Mutating a nanobody against a ribbon-helix-helix protein

The target was a ribbon-helix-helix domain-containing protein from Sneathiella: MTQLSQTLVNRNISVIDPVSGQTHRTSIRLEEIEWAALRDICARENMSINEFCCKADRDERRREHSRTSRIRSAILDHYLNQNRKLDS

The starting binder was this nanobody, numbered sequentially along its chain: EVQLLESGGGEVQPGGSLRLSCAASGFTFSNNAMSWYRQAPGKQREWVSYILLGGAKVYAESVKGRFTISRDNAKNTLYLQMSSLRAEDTAVYYCAKSNILDILSQRNLSPFVWGQGTLVTVKP

Modelled complex:
């Protein structure tokens, strides 16, 4: 039953402090496939990883969730919406 | 009907290289993530690599730096370039149509549709 698992990867990103409005560097830890999905989305949407993460970080629907959780949810939301458009 | 046809397998010496191909039909190739899996004799089928819609790539640790997945959407073809091959790479290699949501939500979920496989044998 051995399956390959994803490796958690730390990377520094820039996010906007909602109080000050200033950019801050922070570290997030995601699975390798989640980072690949982020890169894939950003390439297809012509946006930076920082831009995507900032949008996810500002998601008020999930304000009680961690930054990492909000980013993961935004990744899933993207593909859920894309699946509806690509449903064949 | 979804069809996947692997080719390019064969015998190689350790340290050798092979390029596998997978011809796809019956679905919109460019709208789908694609993957390679392999099954060694007497073992469960295991994941090797994914390639996403925008070209982002992920590899199993055992093949990082040695294998390269790629796709040609104009030809509806998935590729796996294998180099620095080792005896433990001996397996039947399968391409698969993958669902990114399943990948992100349920690690190690087996694909629903498989090709017939192509045998790679790395001589001892």
């Amino acid at each position: 039953m051995t399956q390959l698992s994803q490796t958690l990867v730390n990377r520094n990103i820039s996010v906007i402090d909602p109080v000050s409005g200033q950019t801050h560097r922070t570290s997030i830890r995601l699975e390798e496939i989640e980072w690949a999905a982020l890169r894939d989305i950003c390439a297809r949407e012509n946006m930076s990883i920082n831009e995507f993460c900032c949008k996810a970080d500002r998601d008020e629907r999930r304000r009680e969730h961690s930054r990492t959780s909000r980013i993961r949810s935004a990744i899933l939301d993207h593909y859920l919406n894309q699946n509806r458009k690509l449903d064949s | 009907e979804v069809q996947l046809l692997e080719s390019g397998g064969g015998e190689v010496q350790p340290g050798g290289s092979l390029r596998l191909s997978c011809a796809a039909s019956g679905f919109t190739f460019s709208n789908n993530a694609m993957s390679w899996y392999r099954q060694a004799p007497g073992k469960q089928r295991e994941w090797v690599s994914y390639i996403l819609l925008g070209g982002a790539k992920v590899y199993a640790e055992s093949v990082k730096g040695r294998f390269t997945i790629s796709r040609d959407n104009a030809k509806n073809t998935l590729y796996l370039q294998m180099s620095s091959l080792r005896a433990e790479d001996t397996a039947v290699y399968y391409c698969a149509k993958s669902n990114i949501l399943d990948i992100l939500s349920q690690r190690n979920l087996s694909p629903f549709v498989w090709g017939q496989g192509t045998l790679v044998t790395v001589k001892p």

All the structures and effects on binding described here came from computational prediction, not from measurement at the bench.

1. The first mutant combined L52I in CDR2 with L101Y in CDR3, and it was predicted to diminish binding relative to the starting design. Isoleucine kept leucine's contacts with target A36, A37 and D40, while tyrosine kept target Y79 and L80 and added L76. Nearby, however, binder G55 and A56 lost their backbone hydrogen bonds to D40. Isoleucine branches close to the backbone and may have nudged that loop, although neither mutation was tested alone.

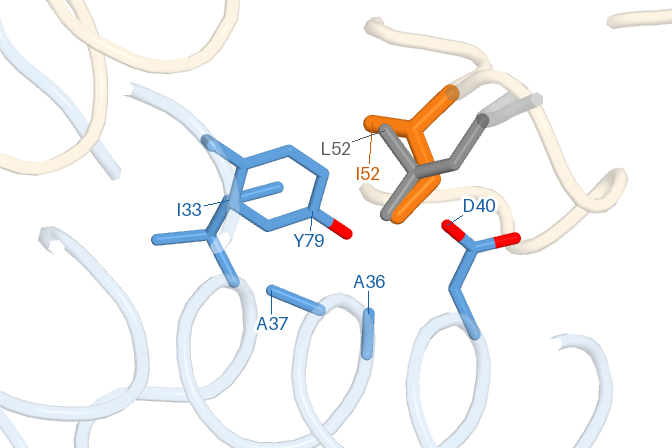
Binder mutation L52I, with the old side chain in gray, the new one in orange, and target I33, A36, A37, D40 and Y79 in blue. Here and below, any dashes link polar atoms that lie close in one sampled model; the text follows the consensus of the predictions, so the two can differ.

2. Pairing V58S in CDR2 with R107K in CDR3 was also predicted to diminish binding. Binder V58 had rested against E32 and I33 on a target helix, whereas binder R107 had no stable partner. The mutant could not be placed confidently on the target, so its contacts were unknown. Trading valine's nonpolar surface for a small, polar serine seemed the likelier cause.

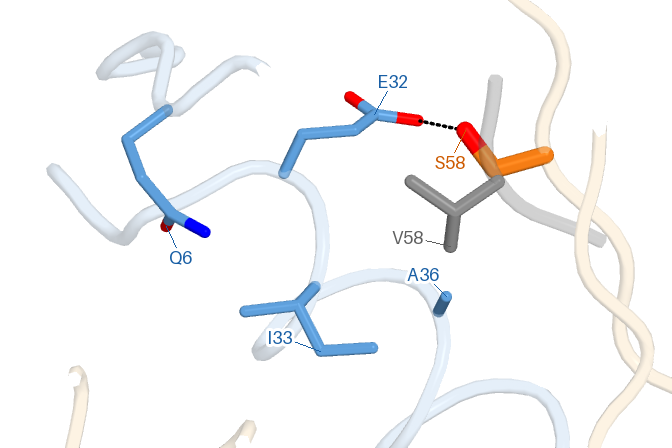
Binder mutation V58S, shown with target Q6, E32, I33 and A36.

3. Next came V58A with S105N, and the prediction was again diminished binding. Binder S105 had only grazed target L76, and this mutant also lacked a reliable placement. Alanine is nonpolar but smaller than valine, which suggested that position 58 needed enough bulk to reach target E32 and I33. An effect of S105N could not be excluded.

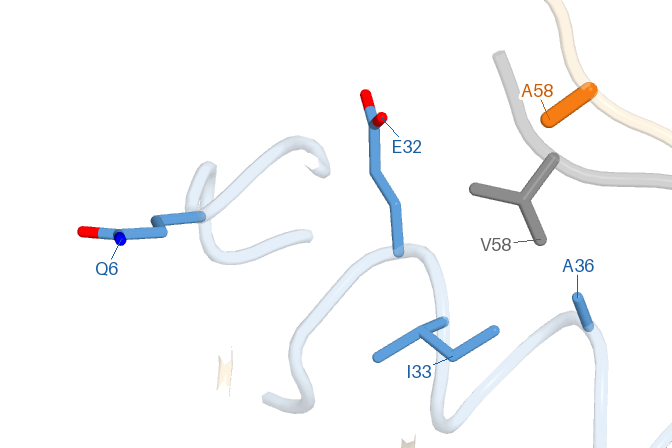
Binder mutation V58A, shown with target Q6, E32, I33 and A36.

4. Together, L53N and L101I were predicted to leave binding about the same. Binder L53 had leaned on target R44, while asparagine merely brushed D40 and R44. Isoleucine at 101 kept target Y79 and L80 and also reached N83. Elsewhere, binder G55 lost its hydrogen bond to target D40, and binder A56 and L104 lost some packing. Gains and losses may have offset each other, and the starting design stayed in place.

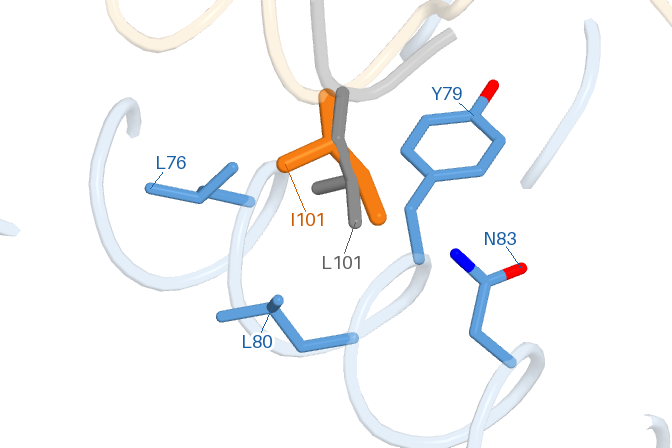
Binder mutation L101I among target L76, Y79, L80 and N83.

5. A mutant carrying L104W and N108S, both in CDR3, was predicted to diminish binding. Binder L104 had bridged two helical stretches of the target, touching I33 and E34 on one and L76 and Y79 on the other. Tryptophan kept E34 and L76 but exchanged I33 and Y79 for R72 and I75, perhaps because its large ring could not sit where leucine had. N108S removed only a faint contact with target L4.

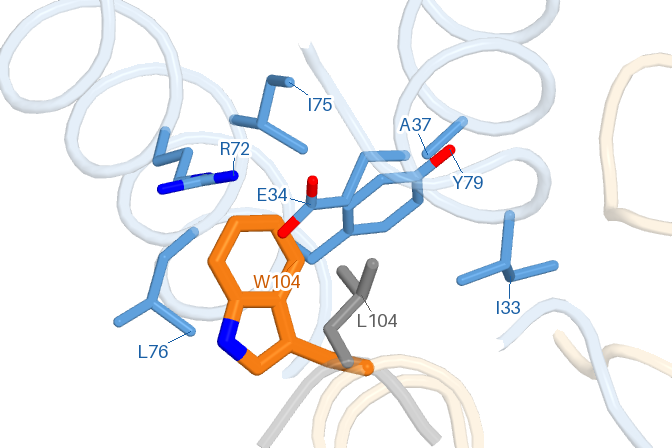
Binder mutation L104W with target I33, E34, A37, R72, I75, L76 and Y79.

6. G54M in CDR2 and Q106K in CDR3 were together predicted to boost binding. Glycine had offered only a backbone hydrogen bond to target D40. Methionine kept that bond and laid its flexible side chain against target D40, A43 and R44, where even the charged residues offer carbon atoms to pack against. At 106, a glutamine without a stable partner became a lysine that formed a salt bridge with target E31. Either mutation could have supplied the gain, and both were carried forward in the best design so far.

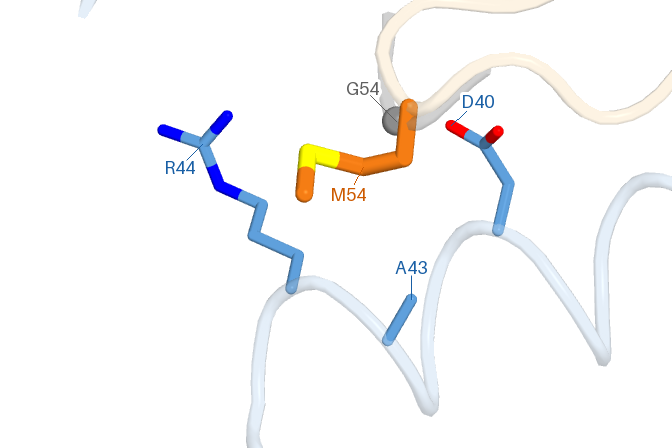
Binder mutation G54M beside target D40, A43 and R44.

7. On that new background, L53I with K57N made little difference to predicted binding, and neither was kept. Binder L53 now engaged target D40 through a backbone hydrogen bond, which isoleucine could make as well. At 57, lysine and asparagine both just skimmed target A36 and R39. Binder L52 lost contact with target I33 without an evident net cost.

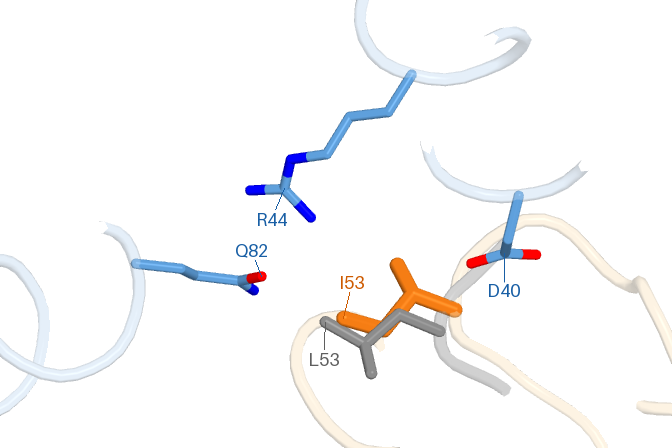
Binder mutation L53I near target D40, R44 and Q82.

8. The single mutation L109P was predicted to leave binding essentially unchanged. This CDR3 leucine had touched T2, in a loop at the target's amino terminus, and proline made no lasting contact. The T2 contact therefore appeared to contribute little. The best design so far kept its leucine.

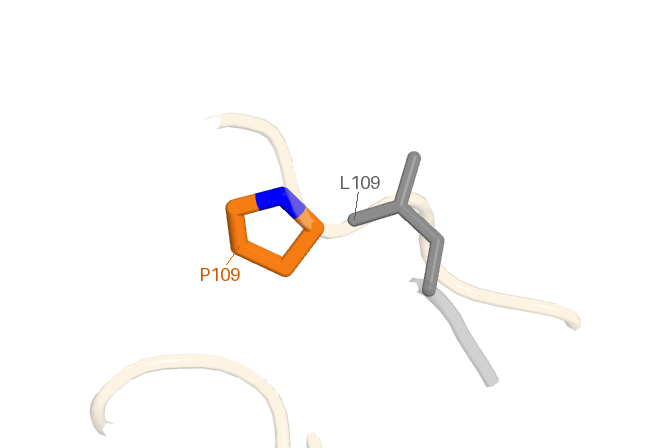
Binder mutation L109P, with the earlier binder laid onto the new pose and no target residue close enough to draw.

9. On its own, V58M was predicted to diminish binding. Methionine touched target E32 and I33 just as valine had. Binder W47 shifted from target S5 to L4, and binder L52 lost target I33, but that loss had been tolerated in mutant 7, so the contacts did not clearly explain the result. Taken with the serine and alanine mutants, it suggested that valine's compact, branched shape fitted better than either a smaller or a longer side chain.

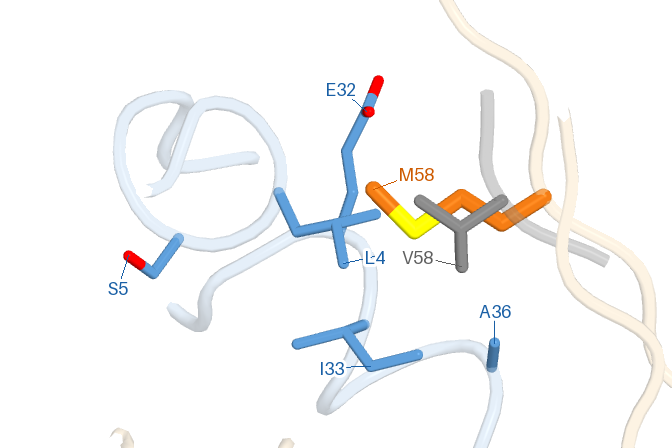
Binder mutation V58M with target L4, S5, E32, I33 and A36.

10. In CDR1, N31L left predicted binding about where it was. Asparagine and leucine both lay against target L86, near the end of the target chain. Giving that nonpolar residue a nonpolar partner brought no clear benefit, perhaps because the contact was peripheral, and the mutation was not kept.

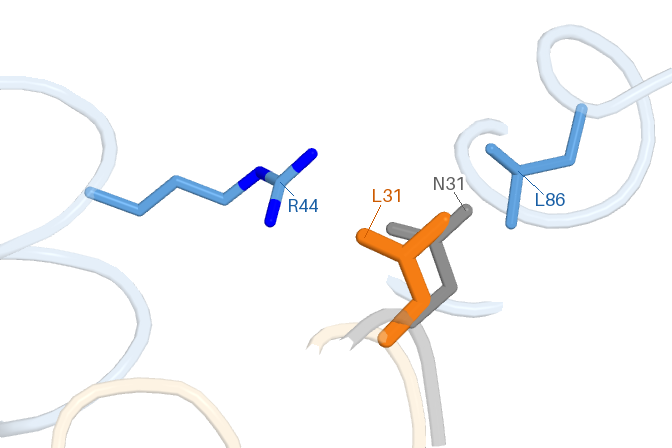
Binder mutation N31L near target R44 and L86.

11. The combination of A33V and K57T was predicted to be neutral for binding. Neither alanine nor valine at binder position 33 made a stable contact, and threonine at 57 brushed target A36 and R39 as lightly as lysine had. Both positions seemed too loosely engaged for these mutations to matter, and the best design so far stood.

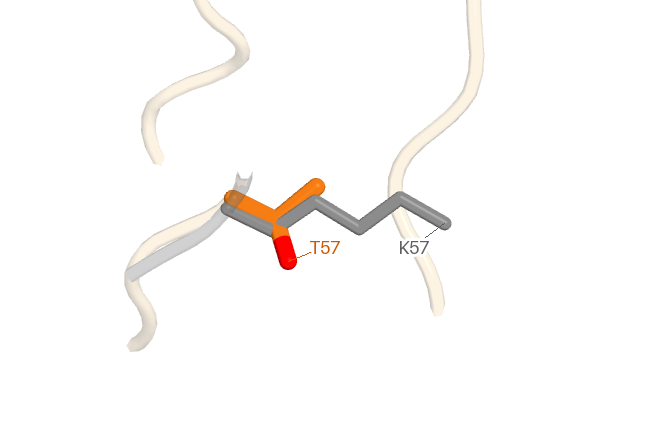
Binder mutation K57T, with no target residue close enough to draw.

12. N31K together with L104E was predicted to diminish binding sharply. In the best design so far, N31 touched target L86, and L104 nestled among target I33, E34, A37, L76 and Y79. No trustworthy arrangement of the mutant complex emerged. Glutamate would have put a negative charge into a mostly nonpolar patch, next to the acidic E34. That made L104E the likelier cause, particularly as position 31 had already tolerated a substitution, though the two mutations were not separated.

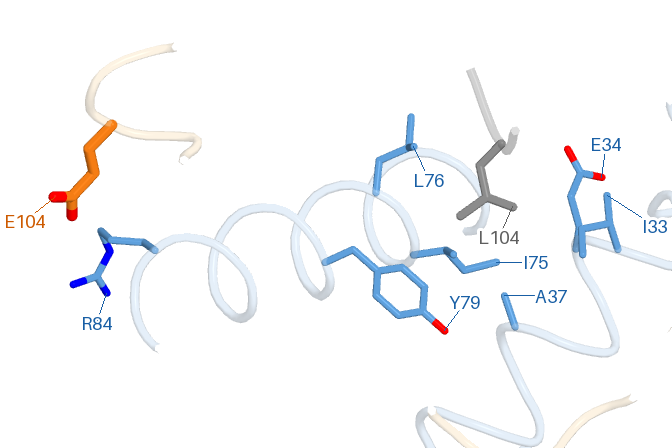
Binder mutation L104E, laid onto the earlier design's pose, with target I33, E34, A37, I75, L76, Y79 and R84.

13. For the neighboring mutations M54S and G55R, the prediction was diminished binding. Serine kept the backbone hydrogen bond to target D40 and added another bond to it, but gave up methionine's packing against A43 and R44. Arginine at 55 lost glycine's backbone bond to D40 and found no stable partner, while binder L52 slipped away from target I33 and A37. The cost could have come from the shorter side chain at 54, from replacing a glycine whose flexibility suited the loop, or from both.

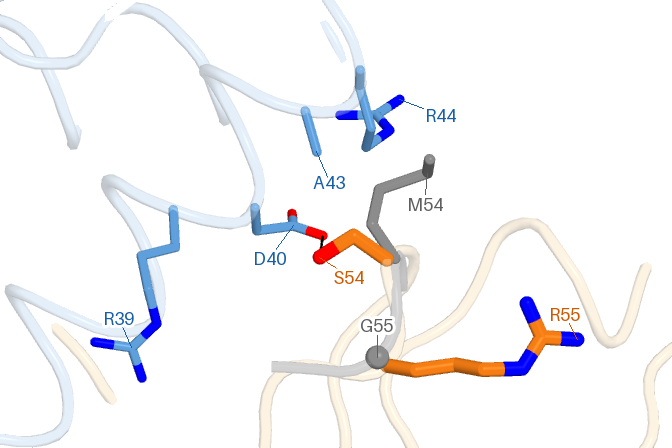
Binder mutations M54S and G55R beside target R39, D40, A43 and R44.

14. K106M alone was predicted to have little effect on binding, and lysine was retained. The salt bridge with target E31 gave way to simple packing against the same residue, so a positive charge seemed dispensable here. This hinted that G54M had mattered more in mutant 6, although methionine's packing at 106 might simply have compensated for the lost salt bridge.

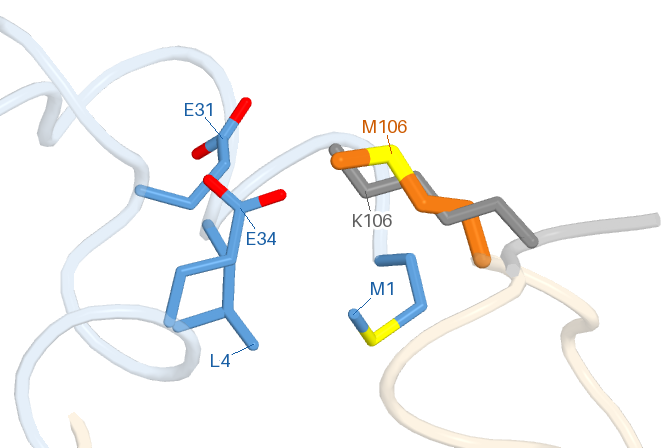
Binder mutation K106M with target M1, L4, E31 and E34.

15. With L109V, predicted binding held roughly level. Like proline before it, valine lost the contact with target T2, and binder W47 meanwhile moved from target S5 to L4. This supported the view that the target's amino-terminal loop was a loose, minor part of the interface. The mutation was not carried forward.

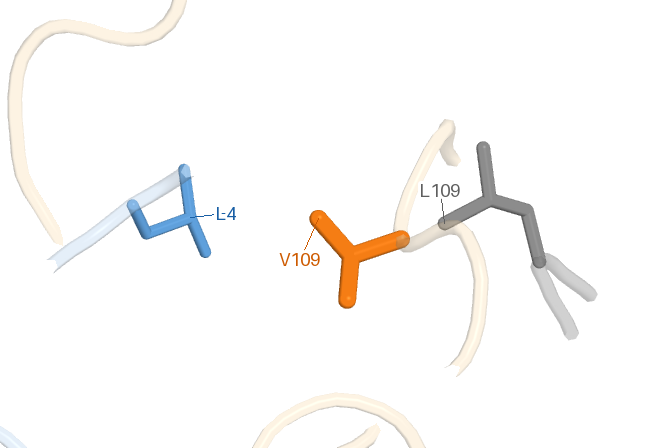
Binder mutation L109V near target L4, with the earlier binder laid onto the new pose.

16. N31R was predicted neither to boost nor to diminish binding appreciably, and it was not adopted. Arginine lay against target L86, as asparagine had. Polar, nonpolar and positively charged side chains had now all made that contact with similar outcomes, suggesting little chemical preference at binder position 31.

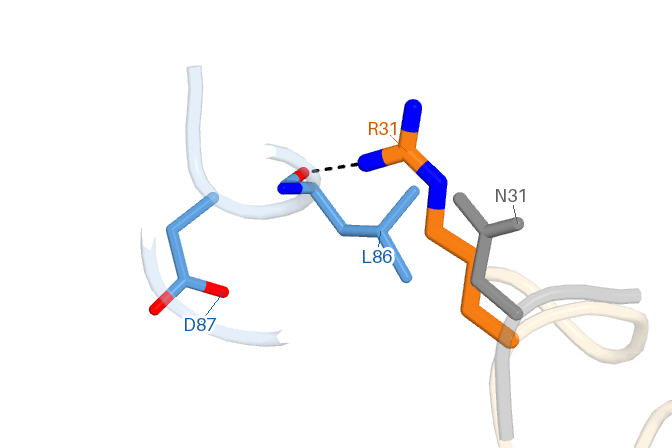
Binder mutation N31R beside target L86 and D87.

17. In CDR2, L53M was predicted to boost binding. Methionine preserved the backbone hydrogen bond to target D40 and added packing against target Y79, which binder I100, L101 and L104 also touched. Its longer, unbranched side chain probably reached the aromatic ring more easily than leucine, isoleucine or asparagine could, and sulfur often sits favorably against such rings. The gain belonged to this single mutation, and the mutant became the best design so far.

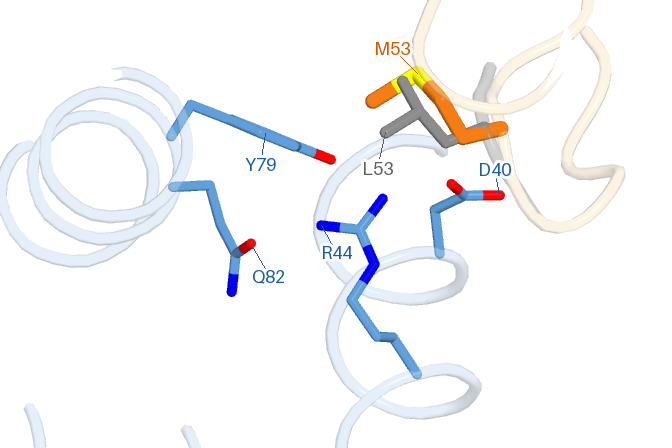
Binder mutation L53M with target D40, R44, Y79 and Q82.

18. Adding N31R and N108S to that design left predicted binding much the same, so neither was kept. Arginine again took over asparagine's contact with target L86, and neither side chain at binder position 108 engaged the target consistently. The apparent harmlessness of N108S pointed to L104W as the problem in mutant 5, although the backgrounds differed.

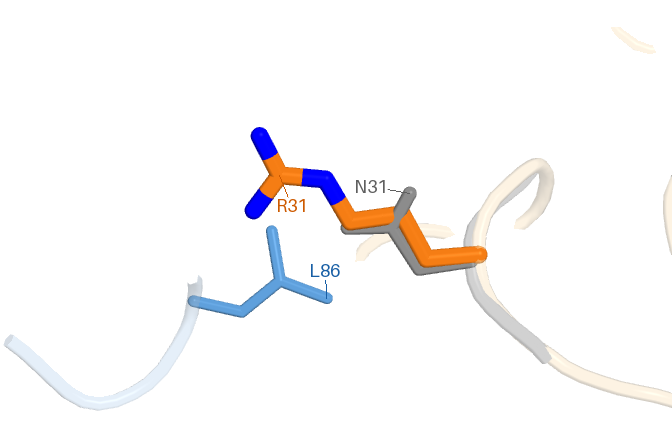
Binder mutation N31R next to target L86.

The best design overall was mutant 17, carrying L53M, G54M and Q106K: EVQLLESGGGEVQPGGSLRLSCAASGFTFSNNAMSWYRQAPGKQREWVSYILMMGAKVYAESVKGRFTISRDNAKNTLYLQMSSLRAEDTAVYYCAKSNILDILSKRNLSPFVWGQGTLVTVKP

Together, these mutations were predicted to boost binding greatly over the starting design, with moderate confidence in the modelled interface.

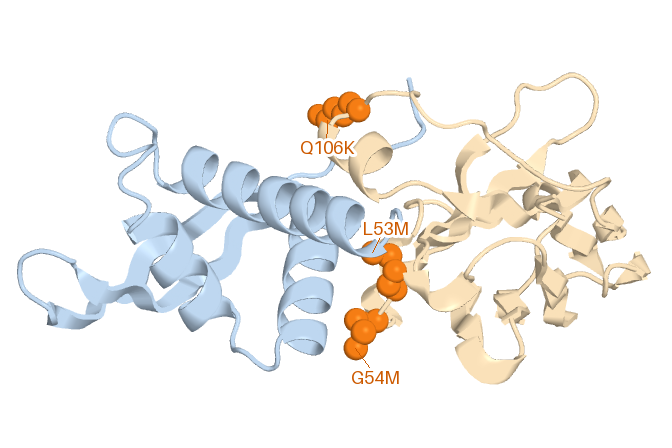
The whole final complex, with the target in pale blue, the binder in pale orange and the side chains that differ from the start as orange spheres.

What did this target want from a binder? The predictions favored a CDR2 loop whose backbone, from positions 53 to 56, hydrogen-bonded to target D40, with nonpolar side chains around it. Leucine at 52 lay along the target helix from I33 to D40, methionine at 53 reached target Y79, methionine at 54 covered target A43 and R44, and a compact valine at 58 met target E32 and I33. In CDR3, they favored medium-sized aliphatic side chains: binder I100 and L101 against target Y79 and its neighbors, binder I103 against target L4 and I33, and binder L104 between the helical stretches. At 106, either lysine or methionine served against target E31. Framework K64 formed a salt bridge with target E32, but its importance was never tested.

Binder positions 31, 33, 57, 108 and 109 accepted substitutions with little predicted effect. The predictions argued against a negative charge or a bulky ring at 104, against a smaller or longer side chain at 58, and against changes that pulled the CDR2 loop away from the target's D40 helix. Of those cautions, only the one against methionine at 58 rested on a single mutation, and the rest were inferred from pairs.